User: The target is a VOC family protein from Chloroflexota: MPKVVHFELPFDDAERANRFYADVFGWQLSKWDGPEEYYLQNTGGDDEPYGIGGALISRGAAVNSGGTLVVINVDDLDAYVAKVTAAGCEIVTPRTPIPGVGHFANFRDTEGNVVGMFMDDDNAA

The starting design is a 66-residue minibinder: GKTYTYTLYSDDGYKFIYIFSYDDDDDDDDDIYYLYVLAFDKNGNRVFAFTRRSKDEDDVIPPYLR

Computed backbone of the complex, before any changes:
């Protein structure tokens, strides 16, 4: 069944957000050494059944208009795009390959949230 | 932990940043490998991200980079 496999939480103040999640939830966020302000939350360890990967990101760079992003993994992206469209929702980003990894599409749900869908495909070109 | 970054520009104008992340501690076979992907459209807008994880490093590395 489709499940959430990724989250992103936007921040306005990186130090404040990092301290909050560390102090309250024990998160050990890792700043990526790239050009983007992106803080990786690697959840899990041995046999962690509940964790998913995610990140904190600057609000100006966030996908969902400055809101929280979730990404749902699906086994047939075209079928779920059809289901989302049949439910009356807008496809914001059409099916797009990520080379060597898979395909994604973004939709706007009934509540105005932008939500990602991802299908694994190591042969994506 | 360690991270490795790879950037790919697609023929249709997307930029993809692949971030490989793992803990390099000395505790044997219990490592979890993460791939984060950031996608940017031709105008530079960030349009997607996701995480893949596995106990098997080959499950997260795209074939192009093996």
């Amino acid at each position: 069944m489709p499940k959430v496999v990724h989250f992103e939480l936007p921040f306005d103040d990186a130090e404040r957000a990092n301290r909050f999640y560390a102090d309250v939830f024990g998160w050990q966020l890792s700043k990526w050494d790239g050009p983007e302000e992106y803080y990786l939350q690697n959840t899990g360890g041995d046999d962690e059944p509940y964790g998913i990967g995610g990140a904190l990101i600057s609000r100006g760079a966030a996908v969902n208009s400055g809101g929280t992003l979730v990404v749902i993994n699906v086994d047939d992206l075209d079928a779920y795009v059809a289901k989302v469209t049949a439910a009356g929702c807008e496809i914001v980003t059409p099916r797009t390959p990520i080379p060597g990894v898979g395909h994604f599409a973004n939709f706007r749900d009934t509540e105005g949230n932008v939500v990602g869908m991802f299908m694994d495909d190591d042969n994506a070109a | 932990g360690k991270t490795y970054t790879y950037t790919l520009y697609s023929d249709d104008g997307y930029k993809f940043i692949y971030i490989f992340s793992y803990d390099d501690d000395d505790d044997d076979d219990d490592d979890i490998y993460y791939l984060y992907v950031l996608a940017f459209d031709k105008n530079g807008n960030r349009v997607f991200a996701f995480t893949r994880r596995s106990k098997d490093e080959d499950d997260v590395i795209p074939p192009y980079l093996r």

How does it sit?

Model: It lays four strands against a surface made largely of target strands. Binder Phe48 and Phe50 meet a hydrophobic patch around target Ile98 and Phe118, while binder Tyr36 rests on target Leu40 and Asn42. Binder Arg46 pairs with target Glu8, and binder Arg52 with target Asp120 and Asp122. All structures and binding effects here are computed, not measured.

User: In the binder, does swapping aspartate 30 to alanine and phenylalanine 40 to tyrosine disrupt association?

Model: No, predicted association is about the same. Tyr40's hydroxyl adds a hydrogen bond to target Glu36, which the ring already touches, and Ala30 gives up only a glancing contact. The starting design remains the parent, meaning the best design so far, on which the next swaps are made.

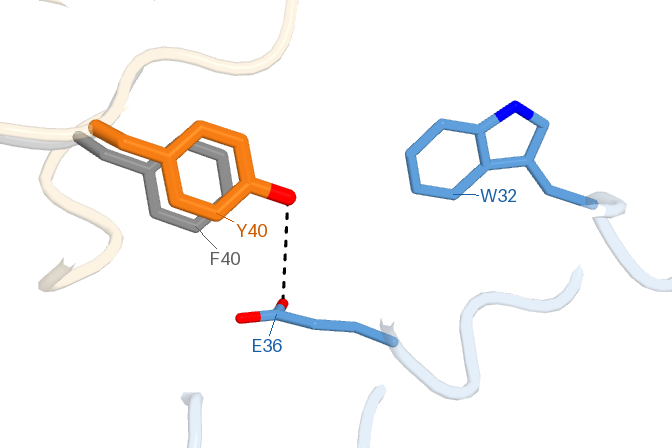
Phenylalanine 40 to tyrosine near target Trp32 and Glu36, with the old side chain gray, the new one orange and target residues blue. Throughout, dashed lines are the polar contacts of just the one model drawn; the text follows the consensus of the predictions, so the two can differ.

User: Are arginine 46 to proline and tyrosine 64 to leucine tolerated without loss of affinity?

Model: Yes, with predicted affinity essentially unchanged. Pro46 trades the salt bridge to target Glu8 and packing on Ile57 for contact with target Ala61. Leu64 still touches target Pro99 but leaves Gly100. Neither swap is kept.

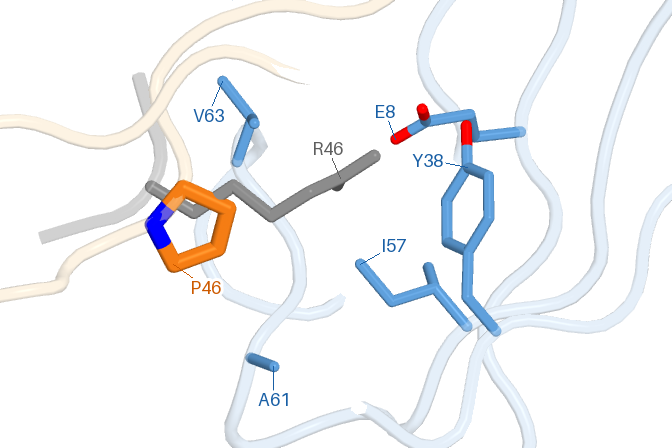
Arginine 46 to proline, with target Glu8, Ile57 and Ala61.

User: Leucine 8 to alanine, phenylalanine 16 to leucine and phenylalanine 48 to histidine would impair recognition. True?

Model: True, modelled recognition is impaired, so the parent stays. His48 hydrogen-bonds to target Asn106 but loses Ile98, Met117 and Phe118. Ala8 no longer reaches target Pro99, while Leu16 preserves its position's contacts. A polar ring probably suits the hydrophobic patch poorly, though that swap is not isolated.

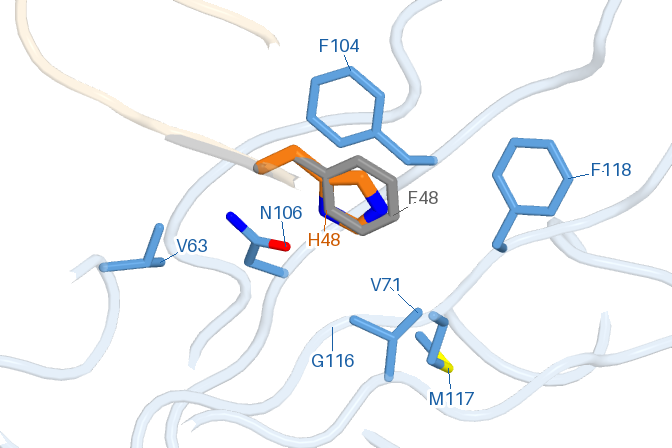
Phenylalanine 48 to histidine among target Val71, Phe104, Asn106 and Phe118.

User: Do tyrosine 34 to tryptophan, phenylalanine 50 to isoleucine and threonine 51 to serine disrupt association?

Model: No, they are predicted to promote it, and all three enter the parent. The broader Trp34 spans target Asn42 and Gly53, giving up a hydrogen bond to Thr43. Ile50 keeps target Phe118 and exchanges Ile98 and Val101 for Val71. Ser51 sheds some packing but retains the hydrogen bonds to target His6. The strand may fit more comfortably with smaller side chains at 50 and 51, but the gain belongs to the set.

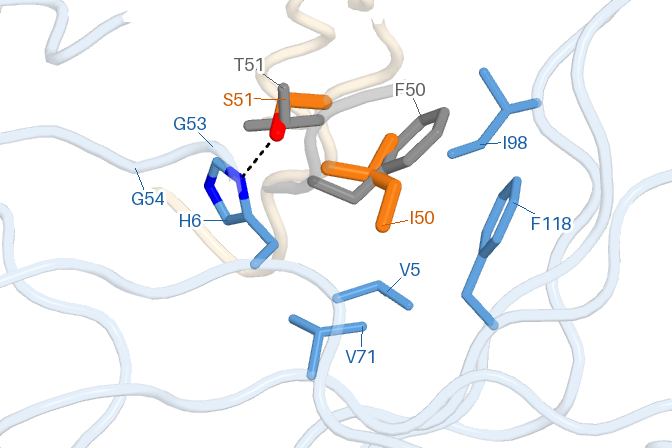
Phenylalanine 50 to isoleucine and threonine 51 to serine, with target His6, Val71 and Phe118.

User: Can the binder take glycine 1 to methionine and arginine 53 to lysine without losing affinity?

Model: Yes, computed affinity holds level. Met1 finds target Ser30, and Lys53, like the arginine, only brushes the target loop around Glu48. The parent is unchanged.

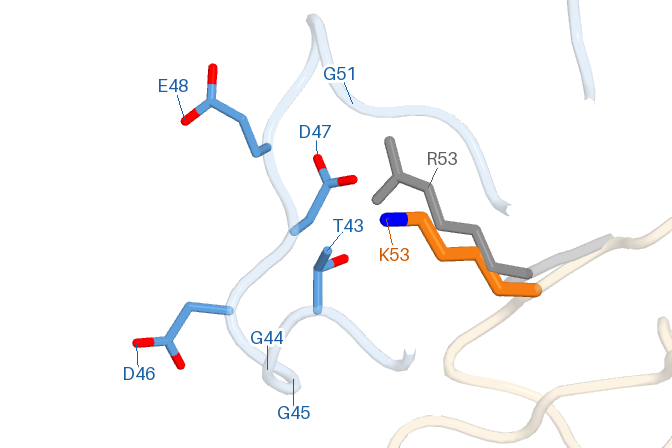
Arginine 53 to lysine beside target Thr43, Gly44 and Glu48.

User: Serine 51 to valine and proline 62 to serine would impair recognition. True?

Model: Not true; predicted recognition stays steady. Val51 loses the hydrogen bonds to target His6, while Ser62 gains one to the backbone of target Gly100 and touches Asp122. These effects may offset each other, and neither swap carries forward.

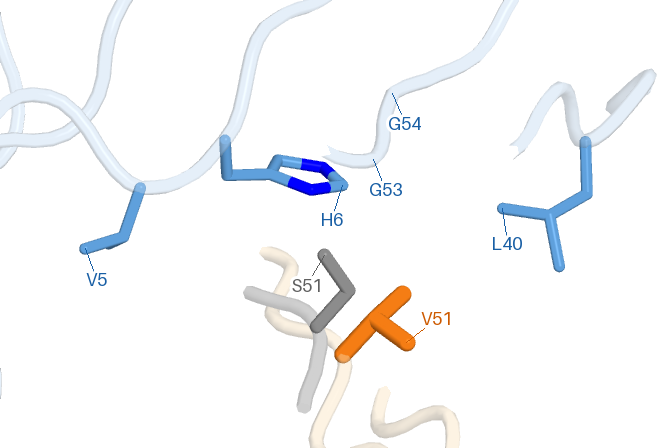
Serine 51 to valine, with target His6 and Leu40.

User: Do tryptophan 34 to tyrosine and leucine 38 to glutamine disrupt association?

Model: No, modelled association improves, making this the parent. Tyr34 keeps target Asn42 but loses Gly53; Gln38 keeps target Tyr38 but loses Trp32. Those losses don't explain the gain. Adjustments elsewhere may contribute: binder Thr5 hydrogen-bonds to target Trp32, and binder Ile19 and Arg46 settle against target Tyr38 and Ala61, respectively.

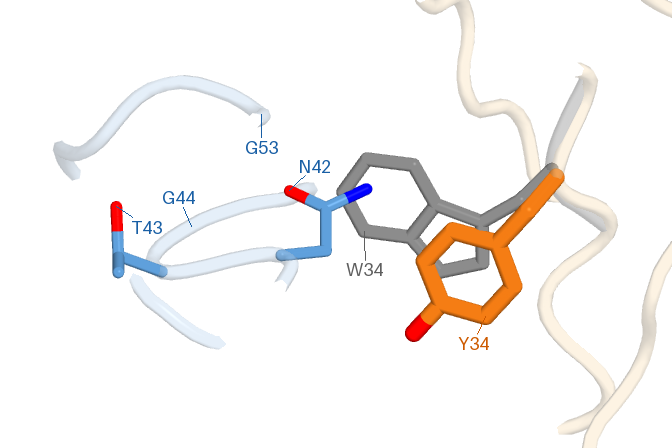
Tryptophan 34 to tyrosine near target Asn42 and Gly53.

User: Are threonine 3 to methionine and tyrosine 34 to tryptophan tolerated?

Model: Yes, with expected affinity about the same. Met3 reaches target Lys31, Trp32 and Leu40, where threonine has no lasting contact. Trp34 adds target Gly53 and a hydrogen bond to the Asn42 backbone. However, binder Arg52 lets go of target Val101, perhaps cancelling the gains. The parent stands.

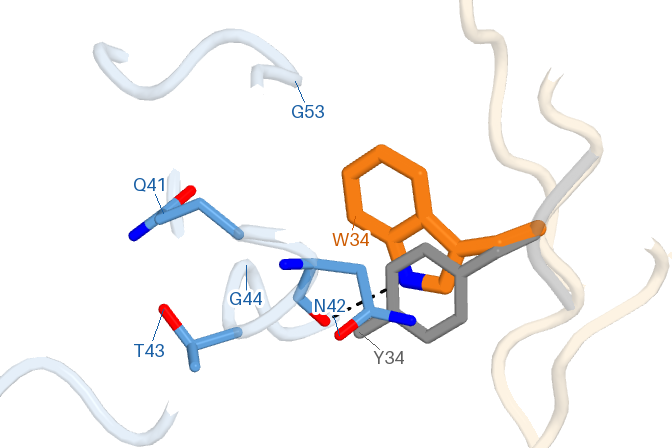
Tyrosine 34 to tryptophan, with target Asn42 and Gly53.

User: Threonine 3 to methionine with tyrosine 64 to phenylalanine would impair recognition. True?

Model: Not true; recognition is predicted to improve, and both swaps are kept. The long, flexible Met3 lies against target Ser30, Trp32 and Leu40. Phe64 rests on target Pro99 and Gly100, a loop the parent's tyrosine only grazes. Added nonpolar contact plausibly helps, though the previous design shows that Met3 does not guarantee a gain.

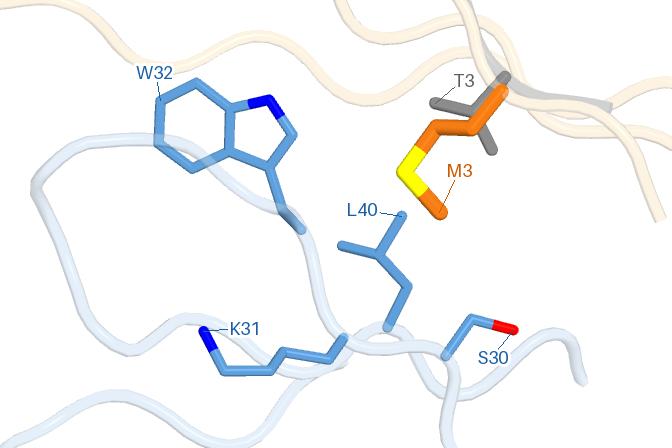
Threonine 3 to methionine beside target Ser30, Trp32 and Leu40.

User: Do arginine 46 to valine, arginine 52 to isoleucine and phenylalanine 64 to aspartate disrupt association?

Model: Yes, predicted association is severely disrupted, and the swaps are dropped. Val46 touches target Val63 but cannot pair with Glu8. Ile52 forfeits the salt bridges to target Asp120 and Asp122, and Asp64 leaves target Pro99 and Gly100. Removing two positive charges and adding a negative one probably suits this acidic surface badly.

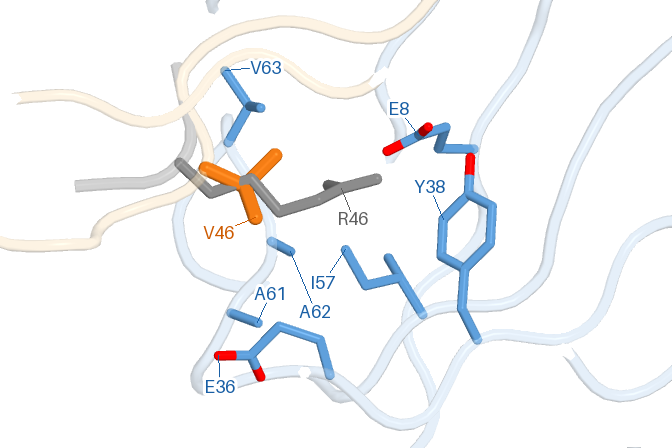
Arginine 46 to valine, with target Glu8, Ile57, Ala61 and Val63.

User: Are glutamine 38 to arginine, phenylalanine 40 to asparagine and lysine 55 to histidine tolerated?

Model: Yes, computed affinity barely moves, so the parent stays. Arg38 adds salt bridges to target Glu8 and Glu36, while binder Arg46 switches from the former to the latter. Asn40 and His55 lose contact with target Glu36 and Asp46, respectively. The new charge pairs may merely make up for what is lost.

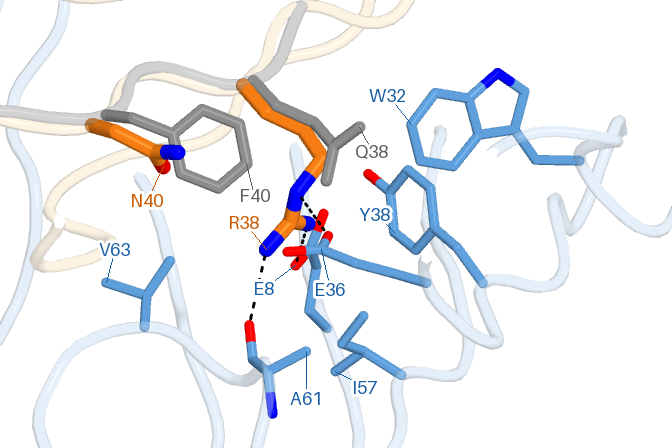
Glutamine 38 to arginine and phenylalanine 40 to asparagine near target Glu8, Glu36 and Tyr38.

User: Glutamine 38 to isoleucine and arginine 46 to leucine would impair recognition. True?

Model: True, modelled recognition suffers, and neither is kept. Ile38 adds target Trp32, and Leu46 nestles against target Tyr38, Ile57 and Val63, but the salt bridge to target Glu8 disappears. Binder Thr5 and Ser21 also lose hydrogen bonds. Extra hydrophobic contact apparently fails to repay the polar losses.

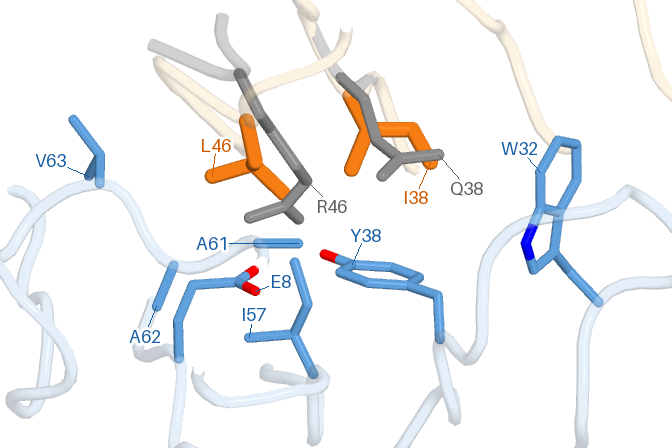
Arginine 46 to leucine and glutamine 38 to isoleucine, with target Glu8, Trp32, Tyr38 and Ile57.

User: Do tyrosine 36 to glutamine and phenylalanine 48 to tyrosine disrupt association?

Model: Yes, the predicted loss is large, and the parent stands. Gln36 still touches target Leu40 and hydrogen-bonds to Asn42, but lacks the ring's packing against His6 and Asn42. Tyr48 keeps the phenylalanine's contacts and hydrogen-bonds to the backbone of target Met117, while binder Val47 loses target Phe104. Burying a hydroxyl may cost more than that bond returns, though either swap could be responsible.

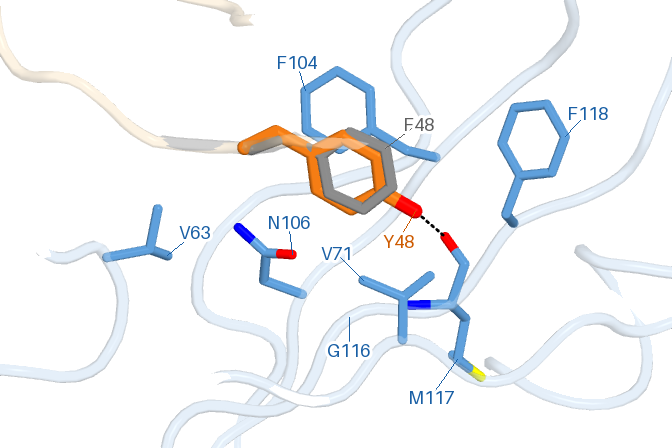
Phenylalanine 48 to tyrosine among target Val71, Phe104, Met117 and Phe118.

User: Are tyrosine 18 to isoleucine and phenylalanine 48 to methionine tolerated?

Model: No, predicted affinity falls, so both are dropped. Ile18 loses the tyrosine's packing against target Ile98 and Val101 and its hydrogen bond to the Pro99 backbone. Met48 retains target Val71, Phe104 and Gly116 but misses Ile98 and Phe118. The aromatic rings seem to cover this patch better.

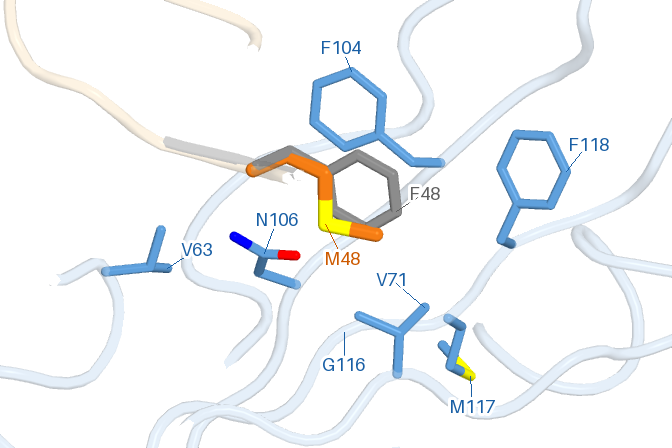
Phenylalanine 48 to methionine, with target Val71, Phe104 and Phe118.

User: Isoleucine 50 to valine and proline 63 to lysine would impair recognition. True?

Model: Not true; computed recognition holds steady. The shorter Val50 keeps target Phe118 but not Val71. Lys63 gives up the proline's packing on target Gly100 and only skims Asp122. Those contacts appear dispensable here, and the parent remains.

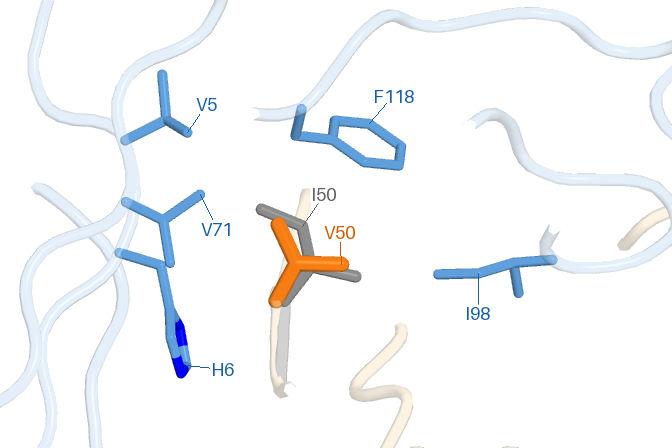
Isoleucine 50 to valine near target Val71 and Phe118.

User: Do tyrosine 36 to leucine and arginine 52 to phenylalanine disrupt association?

Model: No, modelled association is essentially unaffected. Leu36 abandons the hydrogen bonds to target Gln41 and Asn42 and leans on target Trp32 and Tyr38. Phe52 loses the salt bridges but lies against target Val101 and Phe118, so aromatic packing may substitute for charge pairing there. Neither swap is kept.

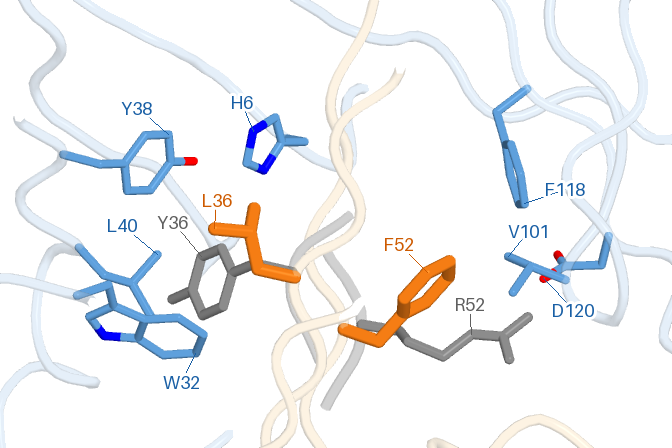
Tyrosine 36 to leucine and arginine 52 to phenylalanine, with target Trp32, Tyr38, Val101 and Phe118.

User: Are tyrosine 14 to histidine and tyrosine 36 to threonine tolerated?

Model: Yes, expected affinity is similar, and the parent stays. His14 still touches target Thr96. Thr36 contacts target Tyr38 and Leu40 without the tyrosine's hydrogen bonds. Since position 36 accepts both leucine and threonine, Tyr48 looks the likelier cause of the large drop seen alongside Gln36, although glutamine is not cleared.

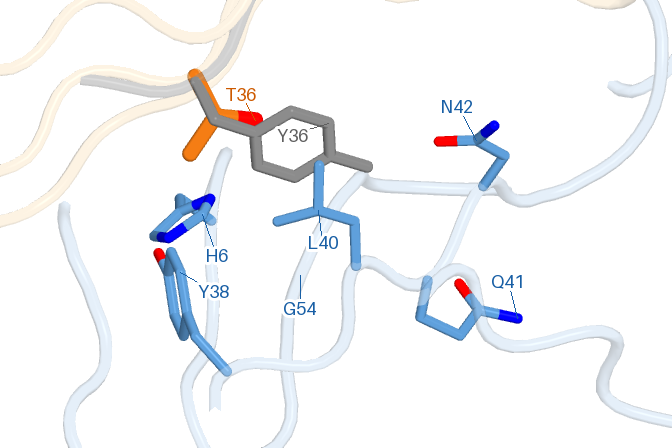
Tyrosine 36 to threonine beside target Tyr38, Leu40 and Asn42.

User: Leucine 8 to glycine and arginine 53 to histidine would impair recognition. True?

Model: Not true; predicted recognition matches the parent, which stays. Gly8 loses target Pro99. His53 replaces a hydrogen bond to the backbone of target Gly44 with one to Asn42, and touches both. Leu8 thus seems expendable, which points toward His48 in the earlier design containing Ala8.

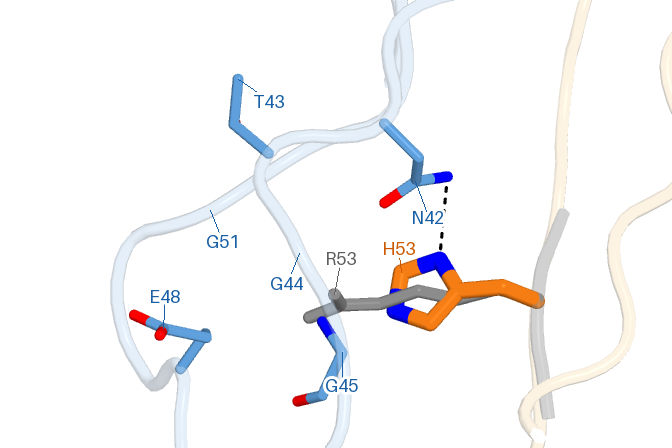
Arginine 53 to histidine, with target Asn42 and Gly44.

User: Do glutamine 38 to leucine and arginine 46 to alanine disrupt association?

Model: Yes, computed association weakens, and both are dropped. Leu38 regains target Trp32, but the tiny Ala46 loses the salt bridge to target Glu8, the packing on Ile57 and the hydrogen bond to Ala61. As with Ile38 and Leu46, making both positions nonpolar seems unfavorable, though their shares cannot be separated.

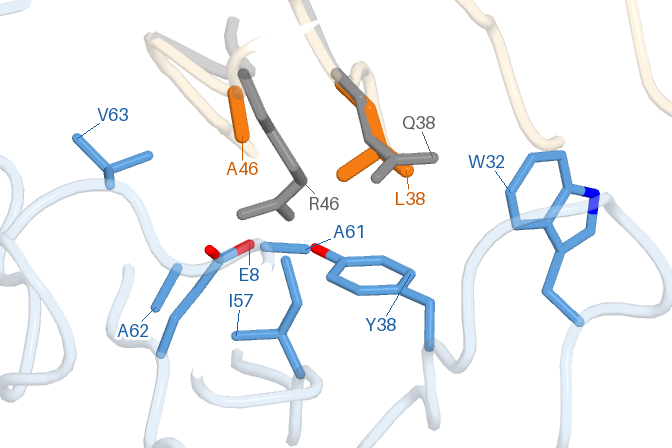
Arginine 46 to alanine and glutamine 38 to leucine near target Glu8, Trp32, Ile57 and Ala61.

User: Which design is best overall?

Model: The current parent, with far better predicted binding than the start and a confidently modelled interface: GKMYTYTLYSDDGYKFIYIFSYDDDDDDDDDIYYLYVQAFDKNGNRVFAISRRSKDEDDVIPPFLR

It carries threonine 3 to methionine, leucine 38 to glutamine, phenylalanine 50 to isoleucine, threonine 51 to serine and tyrosine 64 to phenylalanine. Position 34 is back to tyrosine.

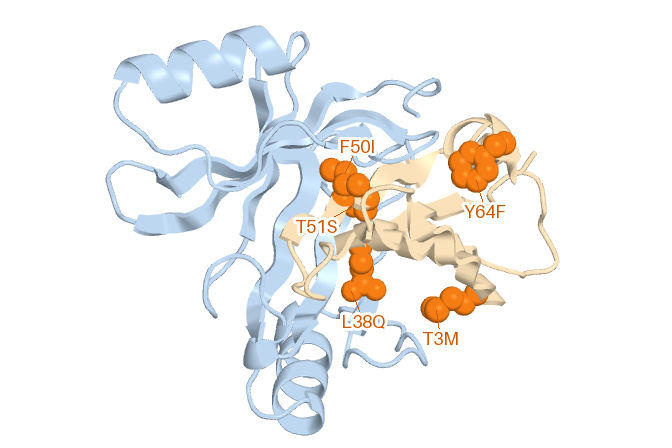
The final complex, with the target pale blue, the binder pale orange and side chains that differ from the start as orange spheres.

User: What does this target want from a binder?

Model: The swaps come in groups, so each position's role is an inference. The predictions favor covering the hydrophobic patch of target Val71, Ile98, Phe104 and Phe118 with binder Phe48, flanked by Tyr18 and an aliphatic residue at 50. They also favor binder Met3 against target Trp32, binder Phe64 on target Pro99 and Gly100, and a small hydrogen-bonding Ser51 at target His6, although valine is tolerated there.

Near target Glu8, they favor binder Arg46 with a polar residue at 38. Proline at 46 is tolerated in the starting design, but designs with valine, leucine or alanine there all fare worse. Binder position 52 can use either arginine's salt bridges or phenylalanine's packing, and positions 36 and 53 allow some variety.

The predictions argue against histidine, tyrosine or methionine at 48, against making both 38 and 46 nonpolar, and against removing Arg46 and Arg52 together while placing an acid at 64.